Fitting a nanobody to the helical surface of ZapA

How can one binder satisfy both greasy and charged side chains? This site on the cell division protein ZapA from Jeotgalicoccus sets nonpolar residues among asparagines, beside a cluster of acids and lysines. Covering the nonpolar part releases water, but any polar group buried along with it needs a new partner.

Target sequence: MGERKTRIAVKIYNEYYTLVGTDSEEHLRKVAEEVDSNITAIASNSPGLDTTRKAVLTACNIMDDYIKLKEKYEALEKEHSALKKGN

Starting nanobody: ELQLVESGGGLVQAGGSLTVSCAASGFTVDLRPTHWSRQAPGKERELVATIDHDGNINYADTVKGRFTISRDNAKNTLYLQMNSLKPEDTAMYYCARKLGFVPGLYYWGQGTQVTVSG

In silico complex, binder last:
């Protein structure tokens, strides 16, 4: 028993879920809030989609942003590493 | 919390200039295509200027040479600089962000009014 686990109930798109993880309660709630905000934006603009398709579309939108941010992060890390080595 | 908030609209004389802003939150402004559209009273919303992820810009023919779209990634803000304004530029100006993977799906701001007199 060397690992602390956090368990919280959160509401995402009017449904309740239990999130479990080793991160803080604050972090887990932020994850839930961000997912809820994104699926709400999709749902407001896609009234003909069922809930499953709304969730998949939301995941695609979030992943698209994640991939692009990851590319920006990697470019910035290379620039930062070059600056440190030039010192 | 996804938000797009336009500001900077107002009353300006024909021939004048005005810059409107769109502050983004909940996402990074340069990750997807964003644009300005406008809607005059009694007319359909029309596309004014676009800027995509890679920085490619397009303008409607009616505004080419007069309007400039730009973004400031540090402030997470999209801009539209409008020069040589005409009465026919009077409209509610909206910024929008592409919601991916469905053609024609956008997230819209509430708009800012631009009125050109004279």
């Amino acid at each position: 028993m060397g690992e602390r686990k956090t368990r919280i109930a959160v509401k995402i798109y009017n449904e309740y879920y239990t999130l479990v993880g080793t991160d803080s309660e604050e972090h887990l709630r932020k994850v839930a809030e961000e997912v809820d905000s994104n699926i709400t934006a999709i749902a407001s603009n896609s009234p003909g989609l069922d809930t499953t398709r709304k969730a998949v579309l939301t995941a695609c939108n979030i992943m698209d942003d994640y991939i692009k941010l990851k590319e920006k992060y990697e470019a910035l890390e290379k620039e930062h590493s070059a600056l440190k080595k030039g010192n | 919390e996804l938000q797009l908030v336009e500001s900077g609209g107002g009353l300006v004389q024909a021939g004048g200039s005005l810059t409107v802003s769109c502050a983004a939150s909940g996402f990074t402004v340069d990750l997807r295509p964003t644009h300005w559209s406008r809607q005059a009273p009694g007319k359909e919303r029309e596309l004014v200027a676009t800027i995509d992820h890679d920085g490619n810009i397009n303008y409607a023919d009616t505004v080419k040479g007069r309007f400039t779209i730009s973004r400031d990634n540090a402030k997470n803000t999209l801009y539209l600089q409008m020069n040589s304004l005409k009465p026919e530029d009077t409209a509610m100006y909206y910024c929008a962000r592409k919601l991916g993977f469905v053609p024609g799906l956008y997230y819209w701001g509430q708009g800012t009014q631009v009125t050109v007199s004279g």

All structures and binding outcomes here are computed, not measured. Numbering runs sequentially along each chain, with no antibody scheme. Replacements are always in the binder, and each mutant is built on and compared with the template, the best design so far.

1. Q: CDR1's Arg32 hydrogen-bonds to target Asn61 and forms salt bridges with Asp64 and Asp65, while CDR2's His53 grazes target Lys68. What follows from asparagine in place of Arg32 and phenylalanine in place of His53? A: Predicted affinity falls steeply, and no reliable pose emerges. Asparagine, short and neutral, probably cannot serve the two acids, though either replacement could contribute.

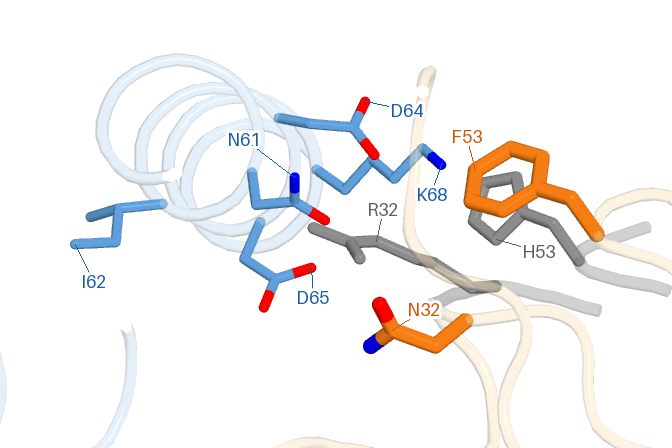
Asn32 and Phe53 laid onto the template's pose near target Asn61, Asp64, Asp65 and Lys68, with old side chains gray, new ones orange and target residues blue. Each close-up shows one of several predicted models, with close polar atoms joined by dashes; the discussion ignores those that don't recur across predictions.

2. Q: CDR3's Leu105 rests against target Asn45. What does glycine in place of Leu105 do? A: It is predicted to improve binding, and Gly105 enters the template. Glycine hardly reaches Asn45, but binder Val102 now meets that residue and Leu99 meets target Ala41, while contacts with target Leu57 lapse. Removing bulk may let the loop settle differently.

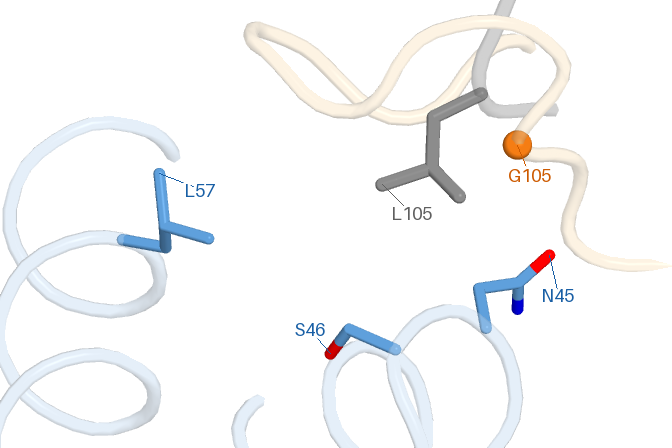
Glycine in place of Leu105, with target Asn45, Ser46 and Leu57.

3. Q: CDR1's Thr28 brushes target Leu69 and Lys72, and CDR3's Gly104 brushes target Asn45. How do arginine in place of Thr28 and threonine in place of Gly104 fare? A: They are predicted to be very harmful. Neither makes firm contact, and binder hydrogen bonds to target Glu34, Ser37 and the Asn61 side chain disappear. Repulsion near Lys72 or a stiffer CDR3 might be responsible.

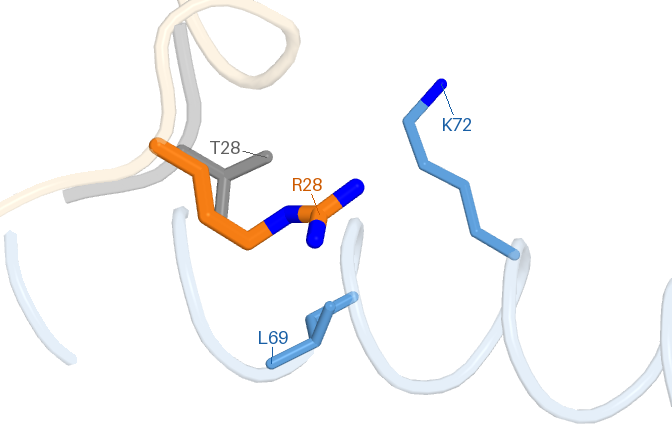
Arginine in place of Thr28, with target Leu69 and Lys72.

4. Q: In CDR3, Arg97 pairs with target Asp65, and Gly105 skims target Asn45. What about glycine in place of Arg97 and isoleucine in place of Gly105? A: By the model, this mutant is far less likely to bind, and its placement is uncertain. Removing a salt bridge and restoring bulk at 105 could both cost.

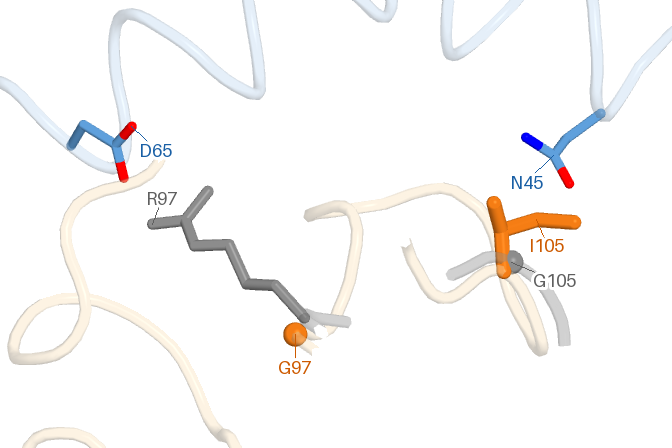
Ile105 and Gly97 as replacements, with target Asn45 and Asp65.

5. Q: Arg32 engages target Asn61, Asp64 and Asp65, while CDR3's Leu99 covers target Ala41 and Asn45. What comes of histidine in place of Arg32 and asparagine in place of Leu99? A: Predicted affinity falls sharply. With no dependable pose, one can only infer that mostly neutral histidine suits the acids poorly, or that asparagine gives up nonpolar packing.

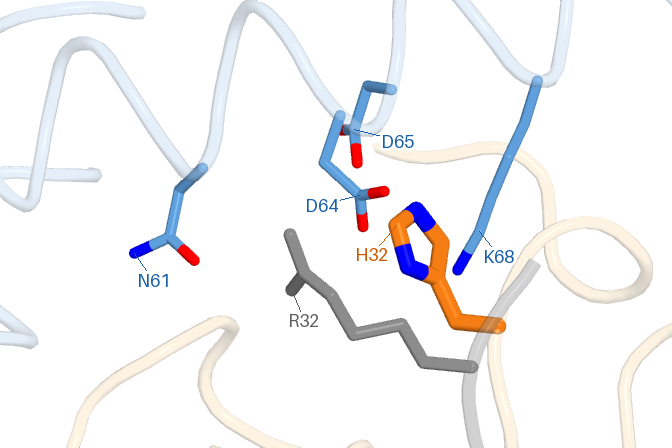
Histidine in place of Arg32, with target Asn61, Asp64, Asp65 and Lys68.

6. Q: CDR1's Leu31 lies against target Asp65 and Lys68, and binder Arg97 pairs with the same aspartate. What do glutamate in place of Leu31 and lysine in place of Arg97 do? A: They are predicted to impair binding severely, leaving no trustworthy pose. Glutamate may repel Asp65, and lysine keeps the charge but lacks arginine's forked hydrogen-bonding tip.

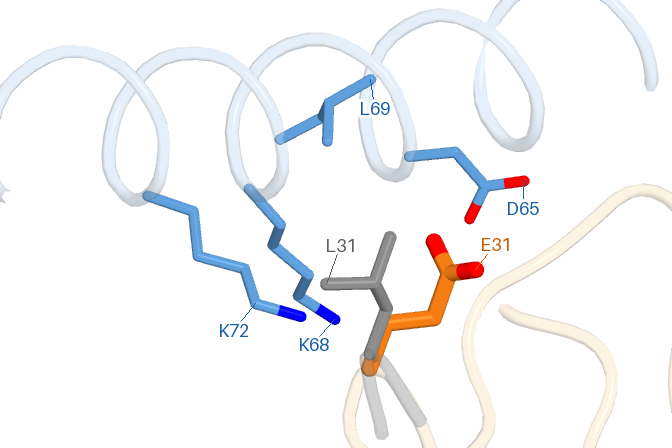
Glutamate in place of Leu31, with target Asp65, Lys68, Leu69 and Lys72.

7. Q: Leu31 also makes a backbone hydrogen bond to target Lys68, as CDR3's Tyr106 does to target Asn45. What about valine in place of Leu31 and arginine in place of Tyr106? A: Predicted affinity falls. Arg106 keeps its backbone bond, whereas Val31 loses its own and trades target Asp65 for Leu69 and Lys72. Valine may fit less well, but its effect is not isolated.

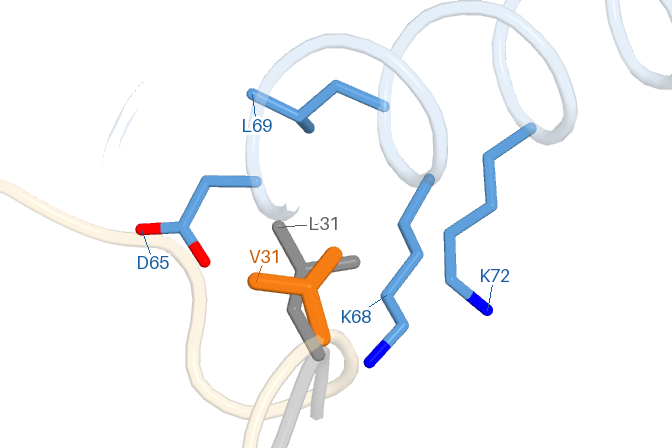
Valine in place of Leu31, with target Asp65, Lys68, Leu69 and Lys72.

8. Q: Arg32 bonds to both backbone and side chain of target Asn61, and Gly105 grazes target Asn45. How does lysine in place of each fare? A: The pair is predicted to be harmful. Lys32 retains the salt bridges but bonds only to Asn61's backbone. Lys105 leans on Asn45, which binder Val102 and Tyr106 release. Poorer hydrogen bonding and crowding are both plausible causes.

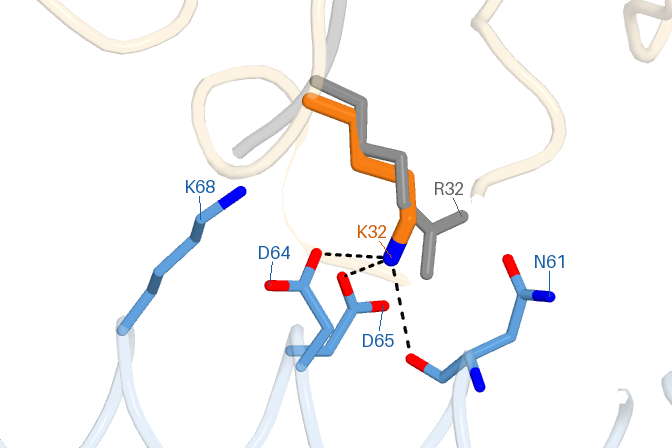
Lysine in place of Arg32, with target Asn61, Asp64, Asp65 and Lys68.

9. Q: CDR1's Gly26 just reaches target Glu34, and CDR3's Phe101 lies across target Cys60, Asn61 and Asp64. What follows from lysine in place of Gly26 and isoleucine in place of Phe101? A: The model finds binding much less likely and settles on no convincing pose. Losing the broad ring may outweigh any attraction between lysine and Glu34.

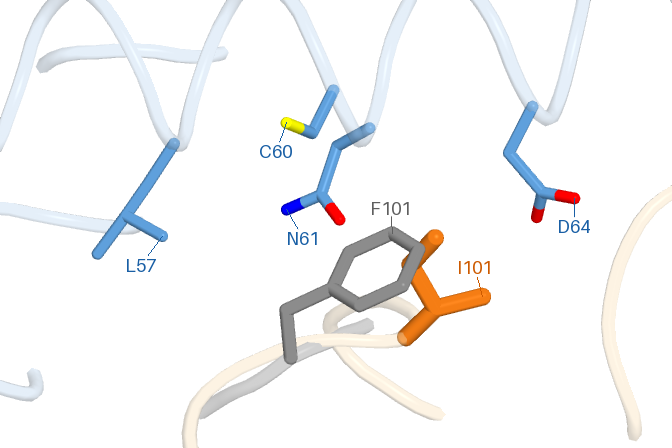
Isoleucine in place of Phe101, with target Leu57, Cys60, Asn61 and Asp64.

10. Q: Arg97 pairs with target Asp65, next to the patch under binder Phe101. What about tyrosine in place of Arg97 and valine in place of Phe101? A: Predicted affinity falls a long way. Tyr97 scarcely meets Asp65, and Val101 reaches target Leu57 but leaves Asp64. The missing charge and smaller packing surface probably share the blame.

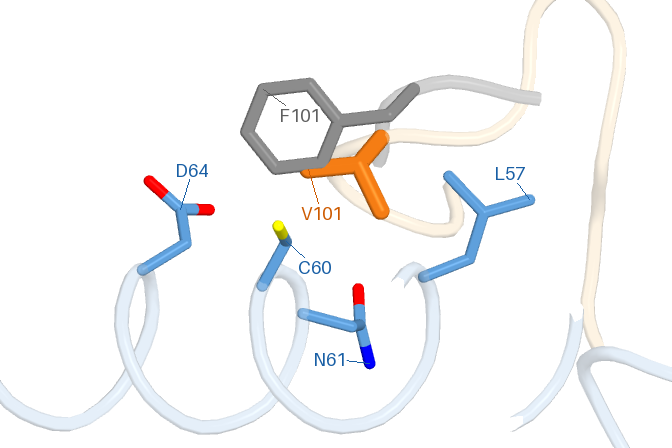
Valine in place of Phe101, with target Leu57, Cys60, Asn61 and Asp64.

11. Q: In CDR3, Val102 touches target Asn45, and Tyr107 sits on target Ala41. What do isoleucine in place of Val102 and phenylalanine in place of Tyr107 do? A: They are predicted to be helpful, and both join the template. Ile102 spans target Ile42, Asn45 and Leu57, while Phe107 stays on Ala41. Fuller nonpolar coverage is a likely reason, though the credit cannot be divided.

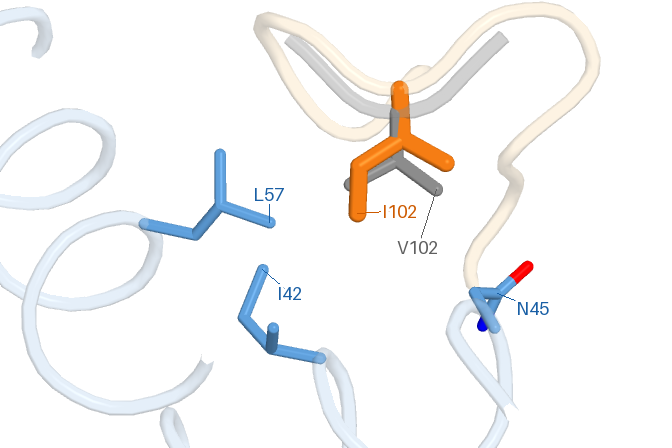
Isoleucine in place of Val102, with target Ile42, Asn45 and Leu57.

12. Q: Gly26 skims target Glu34, and Phe107 covers target Ala41. How do isoleucines in place of both fare? A: They are predicted to impair binding. Ile26 contacts Glu34 and Ile107 keeps Ala41, but binder Glu1 and Leu2 lose backbone bonds to target Glu34 and Ser37. Binder Gln3 engages Ser37 instead, suggesting that bulk displaces the nanobody's N-terminus.

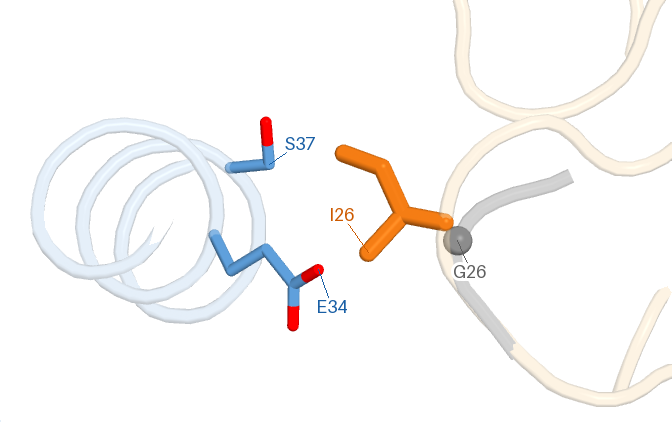
Isoleucine in place of Gly26, with target Glu34 and Ser37.

13. Q: Gly26 borders target Glu34, and Leu31 rests on target Asp65 and Lys68. What comes of asparagine in place of Gly26 and histidine in place of Leu31? A: Predicted affinity falls. Asn26 gains a hydrogen bond to Glu34 and His31 one to Asp65, so the new contacts do not explain the result. Perhaps these bonds fail to repay the cost of shedding water.

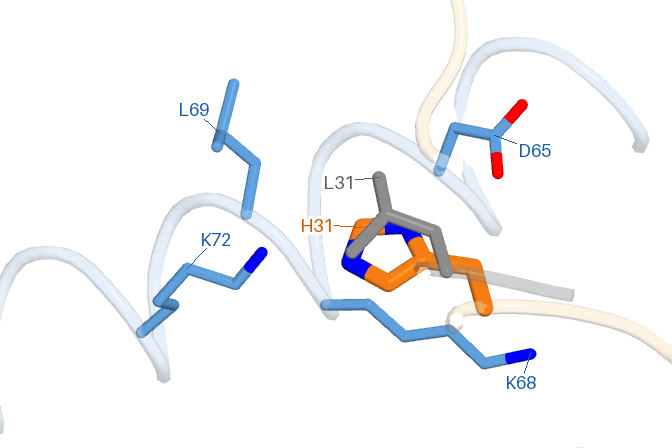
Histidine in place of Leu31, with target Asp65, Lys68, Leu69 and Lys72.

14. Q: CDR3's Gly100 and Tyr106 bond through their backbones to target Asn61 and Asn45, respectively. What does alanine in place of each do? A: The pair is predicted to be harmless but no real help, so the template stands. Both backbone bonds survive, which suggests that the ring at 106 contributes little.

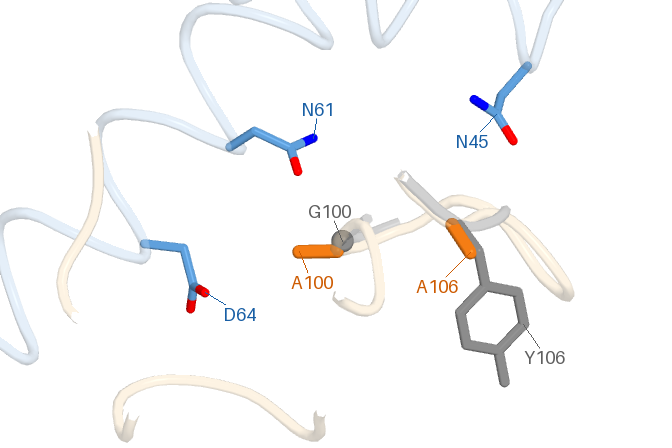
Alanines in place of Gly100 and Tyr106, with target Asn45, Asn61 and Asp64.

15. Q: His53 now has no lasting target contact, and Gly100 bonds to target Asn61. What about arginine in place of His53 and alanine in place of Gly100? A: Predicted affinity rises, and the template takes both. Arg53 lies along target Lys68, despite their like charges, and pairs with target Glu71. Ala100 keeps its bond and touches target Asp64. The new salt bridge is a plausible cause, although Arg53 is never tested alone.

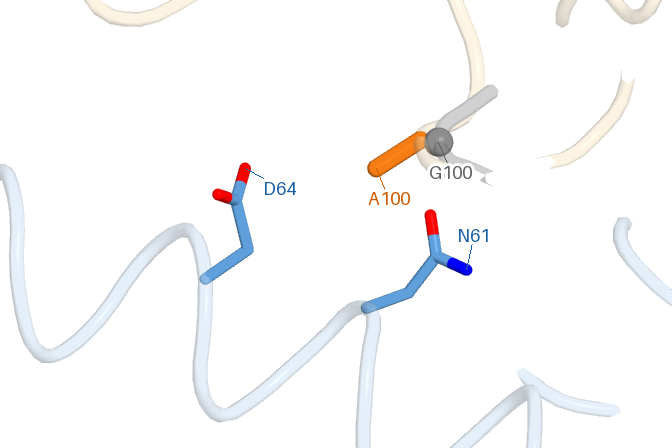
Alanine in place of Gly100, with target Asn61 and Asp64.

16. Q: Phe101 now covers target Leu57, Cys60 and Asp64. How does histidine in place of Phe101 fare? A: It is predicted to be harmful. His101 retains only Cys60, suggesting that a smaller, more polar ring cannot cover this partly greasy patch.

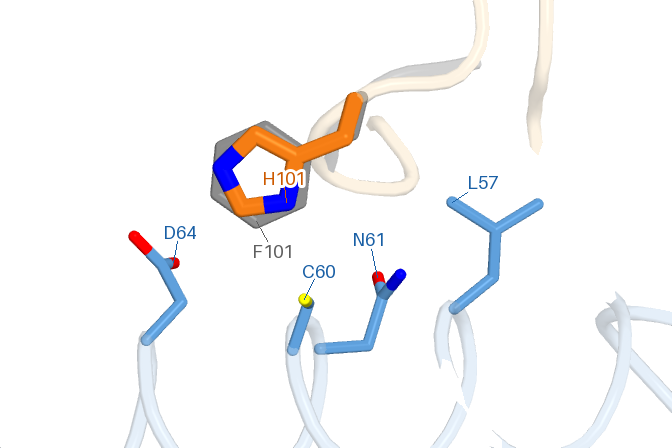
Histidine in place of Phe101, with target Leu57, Cys60, Asn61 and Asp64.

17. Q: Ala100 bonds to target Asn61 and, like binder Phe101, touches target Asp64. What follows from glycine in place of Ala100 and isoleucine in place of Phe101? A: Binding is far less likely, by the model. The backbone bond to Asn61 passes to Ile101, and binder Ile102 leaves target Ile42 and Asn45. Earlier templates tolerate Gly100, so losing the ring probably drives this shift.

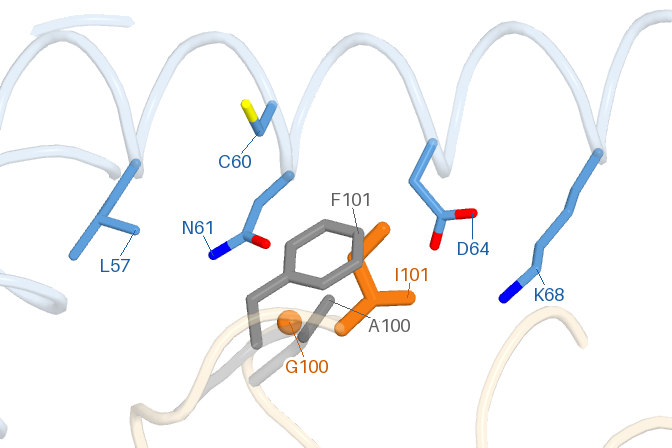
Ile101 and Gly100 as replacements, with target Leu57, Cys60, Asn61 and Asp64.

18. Q: Arg32 holds target Asn61, Asp64 and Asp65, and Phe101 covers target Leu57, Cys60 and Asp64. What about leucine in place of Arg32 and isoleucine in place of Phe101? A: They are predicted to impair binding greatly. Leu32 merely grazes the acids, and Ile101 picks up Asn61 but loses Asp64. Lost salt bridges probably compound the loss of the ring.

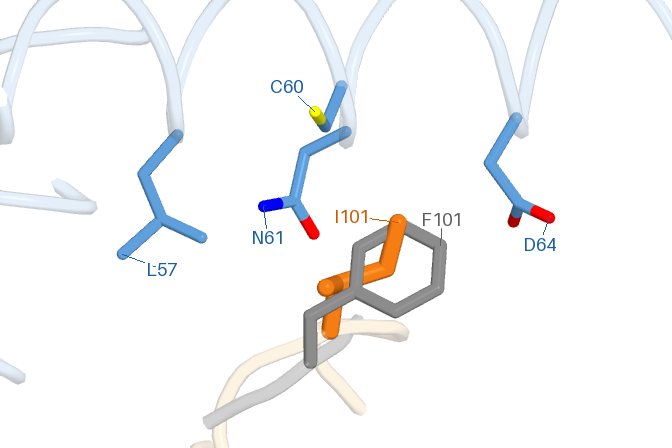
Isoleucine in place of Phe101, with target Leu57, Cys60, Asn61 and Asp64.

The best design is mutant 15, carrying Arg53, Ala100, Ile102, Gly105 and Phe107. It is predicted to bind far better than the start, with a confidently modelled interface.

Final nanobody: ELQLVESGGGLVQAGGSLTVSCAASGFTVDLRPTHWSRQAPGKERELVATIDRDGNINYADTVKGRFTISRDNAKNTLYLQMNSLKPEDTAMYYCARKLAFIPGGYFWGQGTQVTVSG

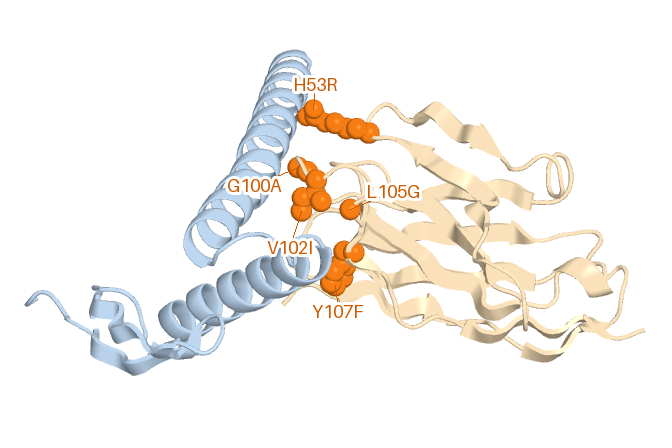
The whole final complex, with the target pale blue, the binder pale orange and side chains that differ from the start as orange spheres.

For this target, the predictions favor arginines facing the acids: binder position 32 for target Asn61, Asp64 and Asp65, position 97 for Asp65, and position 53 for Glu71. Binder Asp30 complements target Lys72, and leucine appears to suit position 31. Along the less charged stretch, they favor phenylalanine at 101 over target Leu57 and Cys60, isoleucine at 102 reaching target Ile42, leucine at 99 and a ring at 107. Position 105 does best as glycine, while 100 and 106 act largely through their backbones.

The predictions argue against shrinking the ring at 101 or crowding target Asn45. Less directly, since the evidence comes from paired replacements, they also disfavor giving up Arg32 or Arg97, making position 31 polar, and enlarging Gly26 or Gly104.